Nanobody design against UPF0254 protein MmarC5_0742

The target was the UPF0254 protein MmarC5_0742 from Methanococcus maripaludis.

Target sequence: MISVATAECFTHGKIGIKIHKMACGYRELEKDPNYGIINGNVFVMASMFLPSKKGIESILNVKLPEPDYVFKYSKAYTQENDILVAKMVANALKNKLKCNIAISSTAGVGKGAVCILTDNNEYVFTSDVYGDLIKGENILKRQTNGLNKSFDTFVEILKKEYGLK

Starting nanobody, numbered sequentially along the chain: EVQLVESGGGLVQPGGSLRLSCAASGFFFIIYAMSWVRQAPGKGLEWIGRILTFGTANYNPSLESLVTISRDNSKNTLYLQMNSLRAEDTATYYCARDALTYDPNDDLHGLDVWGQGTTVTVSS

This is the structural model for those sequences.
Amino acid sequence: MISVATAECFTHGKIGIKIHKMACGYRELEKDPNYGIINGNVFVMASMFLPSKKGIESILNVKLPEPDYVFKYSKAYTQENDILVAKMVANALKNKLKCNIAISSTAGVGKGAVCILTDNNEYVFTSDVYGDLIKGENILKRQTNGLNKSFDTFVEILKKEYGLK
Amino acid sequence: EVQLVESGGGLVQPGGSLRLSCAASGFFFIIYAMSWVRQAPGKGLEWIGRILTFGTANYNPSLESLVTISRDNSKNTLYLQMNSLRAEDTATYYCARDALTYDPNDDLHGLDVWGQGTTVTVSS
Repeated sequence: MISVATAECFTHGKIGIKIHKMACGYRELEKDPNYGIINGNVFVMASMFLPSKKGIESILNVKLPEPDYVFKYSKAYTQENDILVAKMVANALKNKLKCNIAISSTAGVGKGAVCILTDNNEYVFTSDVYGDLIKGENILKRQTNGLNKSFDTFVEILKKEYGLK
Repeated sequence: EVQLVESGGGLVQPGGSLRLSCAASGFFFIIYAMSWVRQAPGKGLEWIGRILTFGTANYNPSLESLVTISRDNSKNTLYLQMNSLRAEDTATYYCARDALTYDPNDDLHGLDVWGQGTTVTVSS
């Protein structure tokens, strides 16, 4: 079975929770067309919501760049730094847990970034929604889009890289 | 200005080794995967491999035993180590920057910035 872990900011741990529910055969998701690809083929080692720089650094033993912005106790970055941080967090998560697939998400000002890191590839993408955590613009819309895009991309990676049907 | 500048090419004897360098400037190097590509005289481009942000490398299976790609993110530099060189390894070697983000609807991973290349000649 393929091991998966997530360290999520703007998607609130929902990527890992959705994967877990399908992997364990939760009835509410059994009609999802991707159920058979995930159920019996993957397991979730951890799904973490890590909104703060301190929390990420302490749990994952990584040093992140100084945030471009501060939103209460949460880190926030520009688009390029969101991409860097997503890669750093996915890498640190994979190193810490020794999972086959590590997923990270973060979004400050911009479209955010998601990194799906496998043993051989890094897959970095953004949501399709520009949002601004500091101004409070499009936060839920960006989260929902990012969650859906991340899950769809995860399924495509299972098909392409792991040969699952 | 975004630039990639290769160096370290030259004449080398069969069986020899050579290390090429690629100096990157004008962009945030660490967030990009980076590739090496070569072109033998009169031939098409041949992808050698790429290196991810934190050091994982993927290689063209036909070249995997001959080459090693590495990067130094603190120096904005990409490297290609080549060993046991043969006449068929004579080519112009290019470094290239991979596109920043993955598009699941596009199987081709674009190389959006290219260096001018450095020529390696393997000859007695």

All structures and effects on binding described here were predicted by a model, and none was measured in a laboratory.

Round 1 combined N58A in CDR2 with T101F in CDR3, and the design ranked slightly higher than the start, becoming the current lead. Binder Thr101 had touched only target Phe125, whereas the phenylalanine also reached Ile83, Val124 and Thr126, a largely nonpolar patch suited to an aromatic ring. Binder Ala58 gave up the asparagine's hydrogen bond to the backbone of target Asn120. The ring seemed the likelier source of the gain, but neither replacement was tested alone.

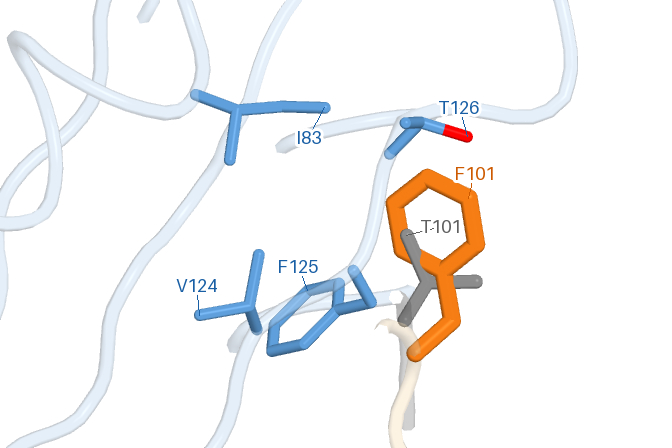
T101F with target Ile83, Val124, Phe125 and Thr126, showing the old side chain in gray, the new one in orange and target residues in blue. Dashes in these pictures mark polar contacts in a single prediction; the text follows the consensus of the predictions, so the two can differ.

Round 2 made A33I in CDR1, which outperformed the current lead in silico and was kept. The alanine had no stable contact with the target, while the isoleucine just grazed target Glu122. Binder Arg50 also gained a hydrogen bond to the backbone of target Asn120. With so little direct contact, the larger side chain may have acted by supporting its neighbors.

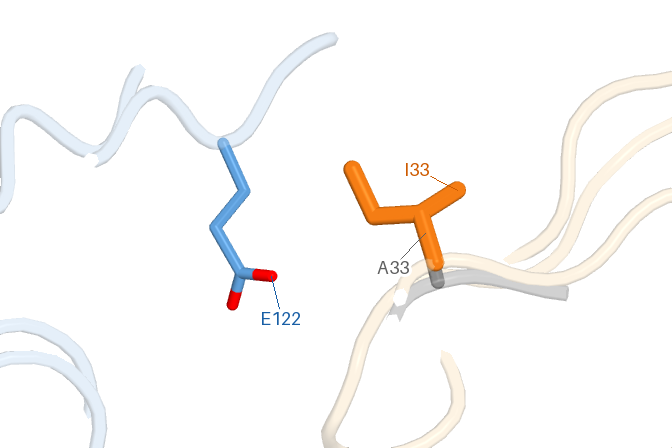
A33I beside target Glu122.

Round 3 tried R50Y in CDR2. Predicted affinity was lower, so the arginine stayed. The tyrosine preserved the hydrogen bond to the backbone of target Asn120 and added one to Asn121, while binder Tyr102 picked up target Glu156. These added contacts did not explain the decline. Arginine's charge or flexibility may have better suited a stretch of the target that includes the acidic Asp119 and Glu122.

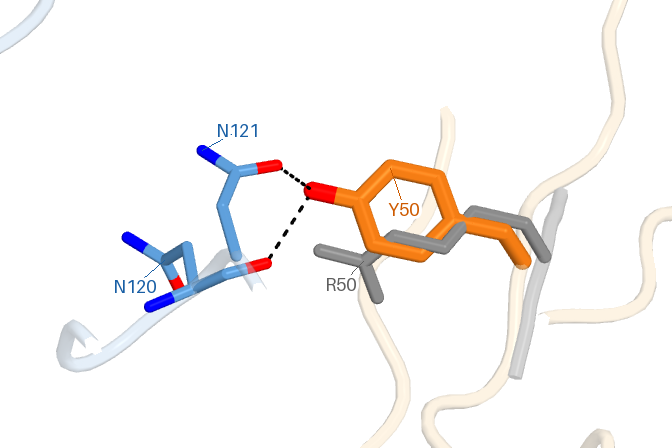
R50Y with target Asn120 and Asn121.

Round 4 paired F28P in CDR1 with L52G in CDR2, and the design ranked far lower and was dropped. Binder Phe28 had rested against Glu80 and Leu84 on a target helix, but proline reached only Glu80. Binder Leu52 had covered target Asn121 and Glu122, whereas glycine scarcely met Glu122. The nanobody shifted, and its Arg50 and Thr53 lost side-chain hydrogen bonds to target Asn120 and Glu122, respectively. Removing bulk from both loops may have left this version of the binder poorly supported.

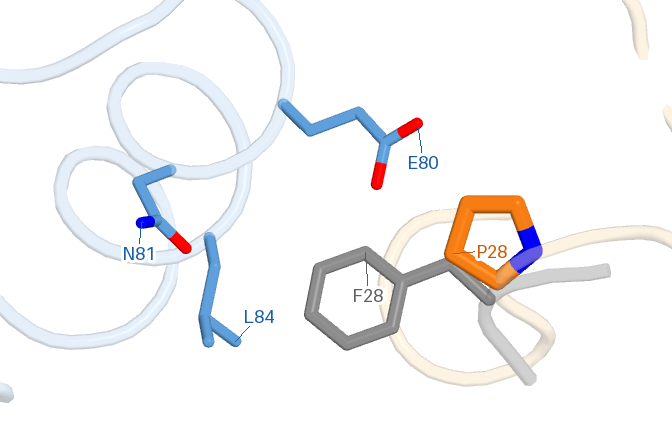
F28P with target Glu80, Asn81 and Leu84.

Round 5 introduced N105R and H109K in CDR3, a pair expected to help slightly, and both entered the current lead. Neither position held a steady contact with the target before or after, so the contacts offered no explanation. Added positive charge might have complemented target acids such as Glu156 from a distance.

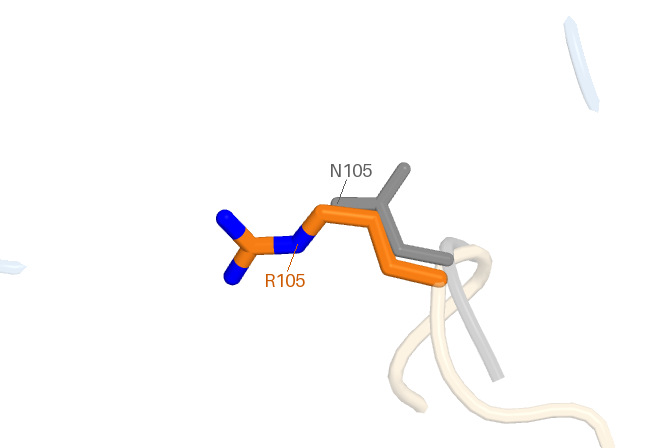
N105R, with no target residue close enough to be drawn.

Round 6 tested T53S in CDR2 with Y102A in CDR3. Predicted affinity was about the same, and the current lead stood. Binder Ser53 kept the threonine's hydrogen bonds to target Lys87 and Glu122 and added a backbone bond to Glu122, but no longer leaned on Lys87. Binder Ala102 lost the tyrosine's contacts with target Tyr123 and Thr153, along with its backbone pairing to Val124. Meanwhile binder Pro104 met target Tyr123, and binder Arg105 formed a salt bridge with target Glu156, which may have offset the missing ring.

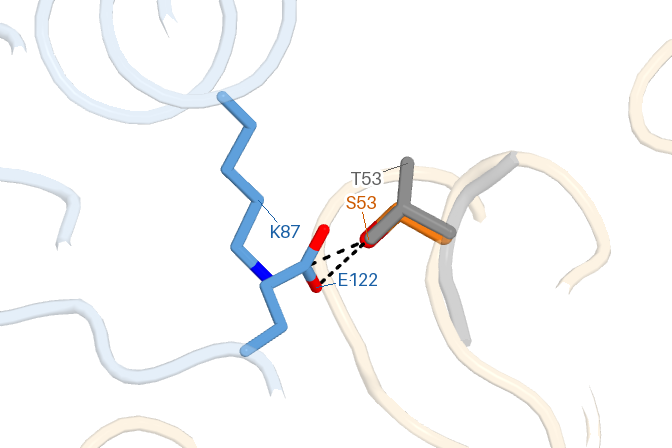
T53S with target Lys87 and Glu122.

Round 7 took L52G alone, which underperformed in silico and was set aside. The leucine's contacts with target Asn121 and Glu122 again dwindled to a faint touch on Glu122. Binder Thr56 came to lie against target Asn120 and Asn121, but binder Arg50 and Thr53 lost the same hydrogen bonds as in round 4, and binder Phe28 left target Leu84. In this background, the new contacts apparently did not repay the losses.

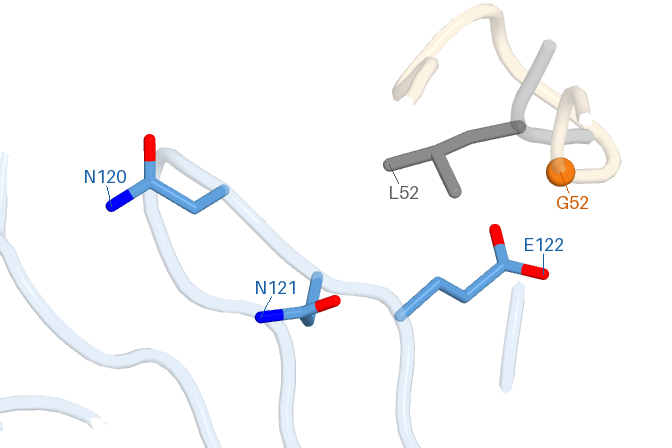
L52G with target Asn120, Asn121 and Glu122.

Round 8 made F28L and I31V in CDR1. Together they were expected to hurt, and neither was adopted. Binder Leu28 retained target Glu80 but lost Leu84. Binder Val31 preserved the isoleucine's contacts with target Ile83 and Leu84 and its backbone hydrogen bond to Lys87. Farther away, binder Tyr102 lost its backbone pairing with target Val124. Thinner nonpolar cover of the helix or the rearranged CDR3 could have been responsible, and the replacements could not be judged separately.

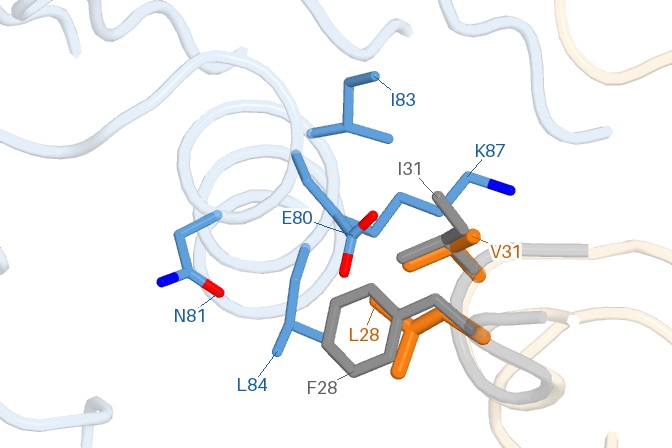
I31V and F28L with target Glu80, Asn81, Ile83, Leu84 and Lys87.

Round 9 brought L52G and Y102A together, and the design ranked slightly higher, becoming the current lead. As before, binder Gly52 gave up most of the leucine's contact with target Asn121 and Glu122, and binder Ala102 let go of target Tyr123, Val124 and Thr153. Binder Thr56 settled against target Asn120 and Asn121, and binder Ile31 reached target Glu80. Since L52G alone had ranked lower, its effect evidently depended on position 102. Trimming both side chains may have let the loops settle together, though the contacts did not establish this.

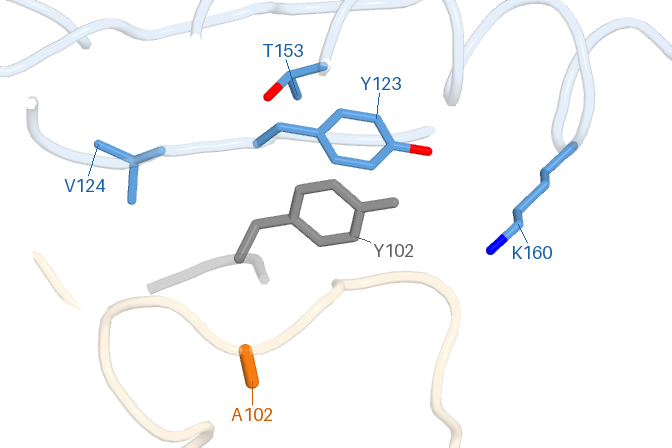
Y102A with target Tyr123, Val124, Thr153 and Lys160.

Round 10 combined I33H in CDR1 with F54Q in CDR2. Predicted affinity was far lower, and the pair was discarded. In the current lead, binder Ile33 lay against target Glu122, and binder Phe54 against Lys87, Met88 and Asn91 of the target helix. The variant could not be placed reliably, so its contacts were unknown. Both replacements made a nonpolar side chain polar. Losing the ring's fit against methionine and the lysine's hydrocarbon stem was one plausible cause.

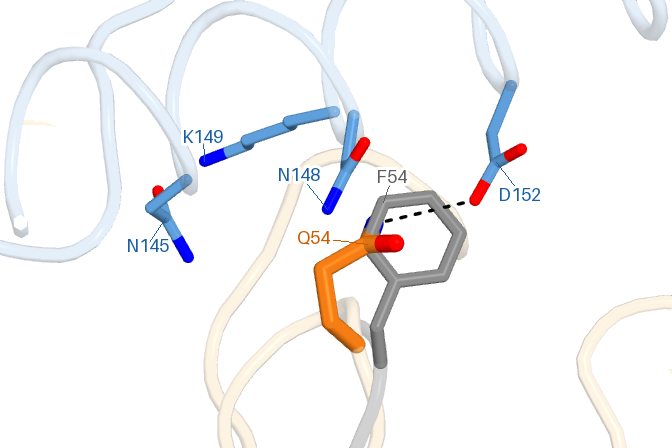
F54Q, with the old binder laid onto the new pose and target Asn145, Asn148, Lys149 and Asp152 drawn.

Round 11 joined F28P and T53S, which slightly outperformed the current lead in silico and were carried forward. Binder Phe28 by then touched only target Glu80, and proline did the same. Binder Ser53 kept the threonine's hydrogen bond to target Lys87 and its backbone bond to Glu122, while binder Ile31 lost target Glu80. Nothing here clearly explained the gain. Unlike in round 4, however, the phenylalanine had no contact with target Leu84 to lose, which may have made proline easier to accept.

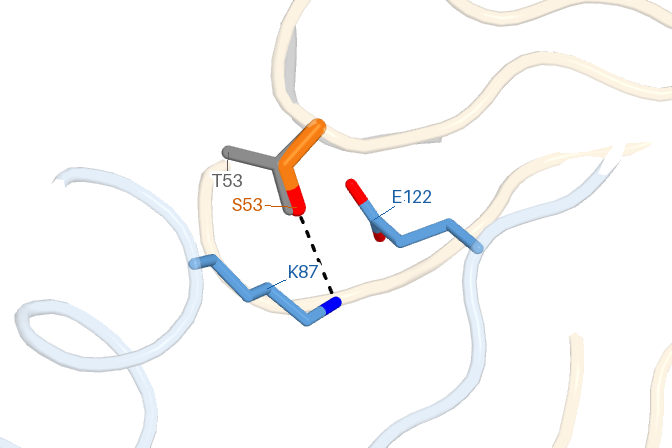
T53S beside target Lys87 and Glu122.

Round 12 tried I31N in CDR1 with T56A in CDR2, and the design ranked far lower and was not kept. Binder Ile31 had nestled against target Ile83 and Leu84, with a backbone hydrogen bond to Lys87, while binder Thr56 had covered target Leu117, Asn120 and Asn121. No trustworthy binding arrangement emerged for the variant. Asparagine is a poor match for aliphatic side chains, and alanine has less reach than threonine, so either or both could have caused the fall.

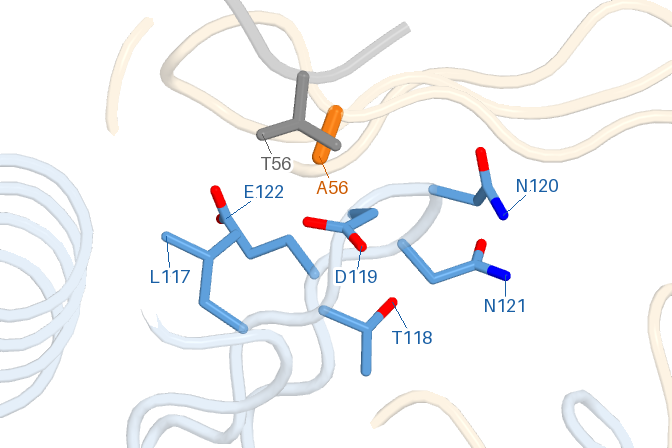
T56A with the target stretch from Leu117 to Glu122.

Round 13 paired S53D in CDR2 with P104Y in CDR3. They were expected to hurt greatly, and the current lead remained. Binder Ser53 had hydrogen bonded to target Lys87 and Glu122. Binder Pro104 had sat against target Asn121 and Tyr123, with a backbone bond to Lys160. The variant's position on the target was uncertain. Aspartate might have been repelled by target Glu122, while tyrosine would have added bulk and removed proline's restraint on the loop.

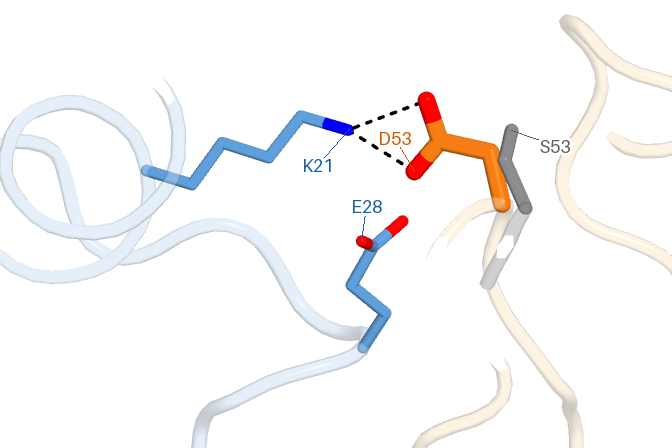
S53D, with the old binder laid onto the new pose and target Lys21 and Glu28 drawn.

Round 14 made the single replacement D98L in CDR3. Predicted affinity was higher, and this became the current lead. Neither aspartate nor leucine made a lasting contact with the target, but binder Arg105 gained one with target Tyr123. The benefit was therefore probably indirect, through the shape of the loop or the removal of a negative charge.

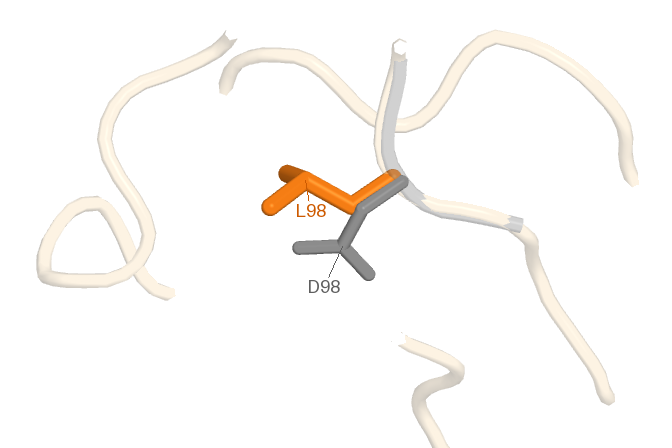
D98L, with no target residue near enough to be shown.

Round 15 tested P28T in CDR1, which ranked about level with the current lead and was not taken up. Threonine kept the proline's contact with target Glu80 and added a hydrogen bond to it, and binder Ile31 touched that glutamate again. The new bond may have been worth little because it merely replaced bonds to water.

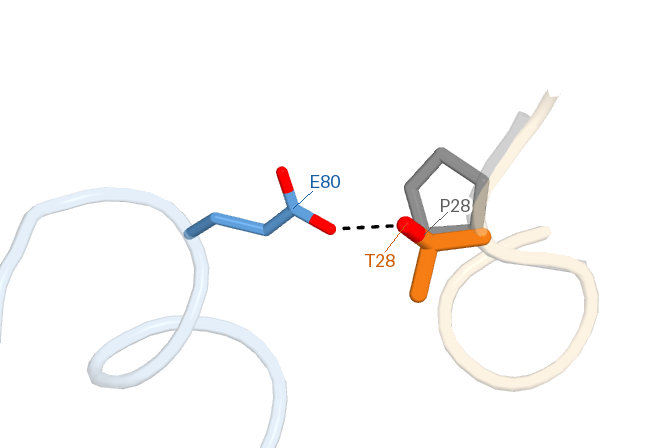
P28T beside target Glu80.

Round 16 tried S53H in CDR2, which underperformed by a wide margin in silico and was rejected. The serine had hydrogen bonded to target Lys87 and Glu122, and also to Glu122 through the backbone. With histidine, the model could not settle on a dependable complex. The ring was probably too large for a site that had accepted both serine and threonine.

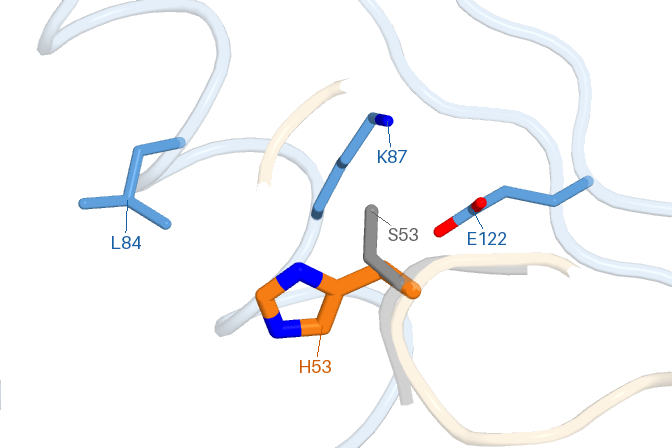
S53H with target Leu84, Lys87 and Glu122.

The best design was the one from round 14, which ranked far higher than the start and had a confidently predicted interface. It carried F28P, A33I, L52G, T53S, N58A, D98L, T101F, Y102A, N105R and H109K.

Final sequence: EVQLVESGGGLVQPGGSLRLSCAASGFPFIIYIMSWVRQAPGKGLEWIGRIGSFGTAAYNPSLESLVTISRDNSKNTLYLQMNSLRAEDTATYYCARLALFADPRDDLKGLDVWGQGTTVTVSS

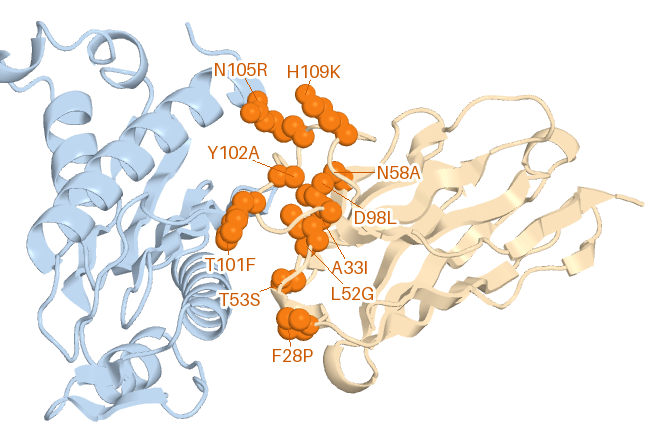
The whole final complex, with the target in pale blue, the binder in pale orange and side chains that differ from the start as orange spheres.

Overall, the predictions favored nonpolar cover of the target helix from Ile83 to Asn91, supplied by binder Ile30, Ile31, Phe54 and Leu100, with an aromatic ring at binder position 101 spanning target Ile83 and Val124 to Thr126. Between target Lys87 and Glu122, they favored a small hydroxyl side chain at binder position 53. Along target Leu117 to Tyr123, the preferred binder presented Ile33, Arg50, Thr56, Pro104 and Arg105. Away from direct contact, leucine was preferred to aspartate at binder position 98.

The predictions argued against histidine at binder position 53 and tyrosine at 50, and against the pairs I33H with F54Q, I31N with T56A, S53D with P104Y, and F28L with I31V, whose members were never isolated. Glycine at binder position 52 was favored only alongside Ala102, and in the later designs position 28 accepted either proline or threonine. Extra hydrogen bonds alone did not reliably raise predicted affinity.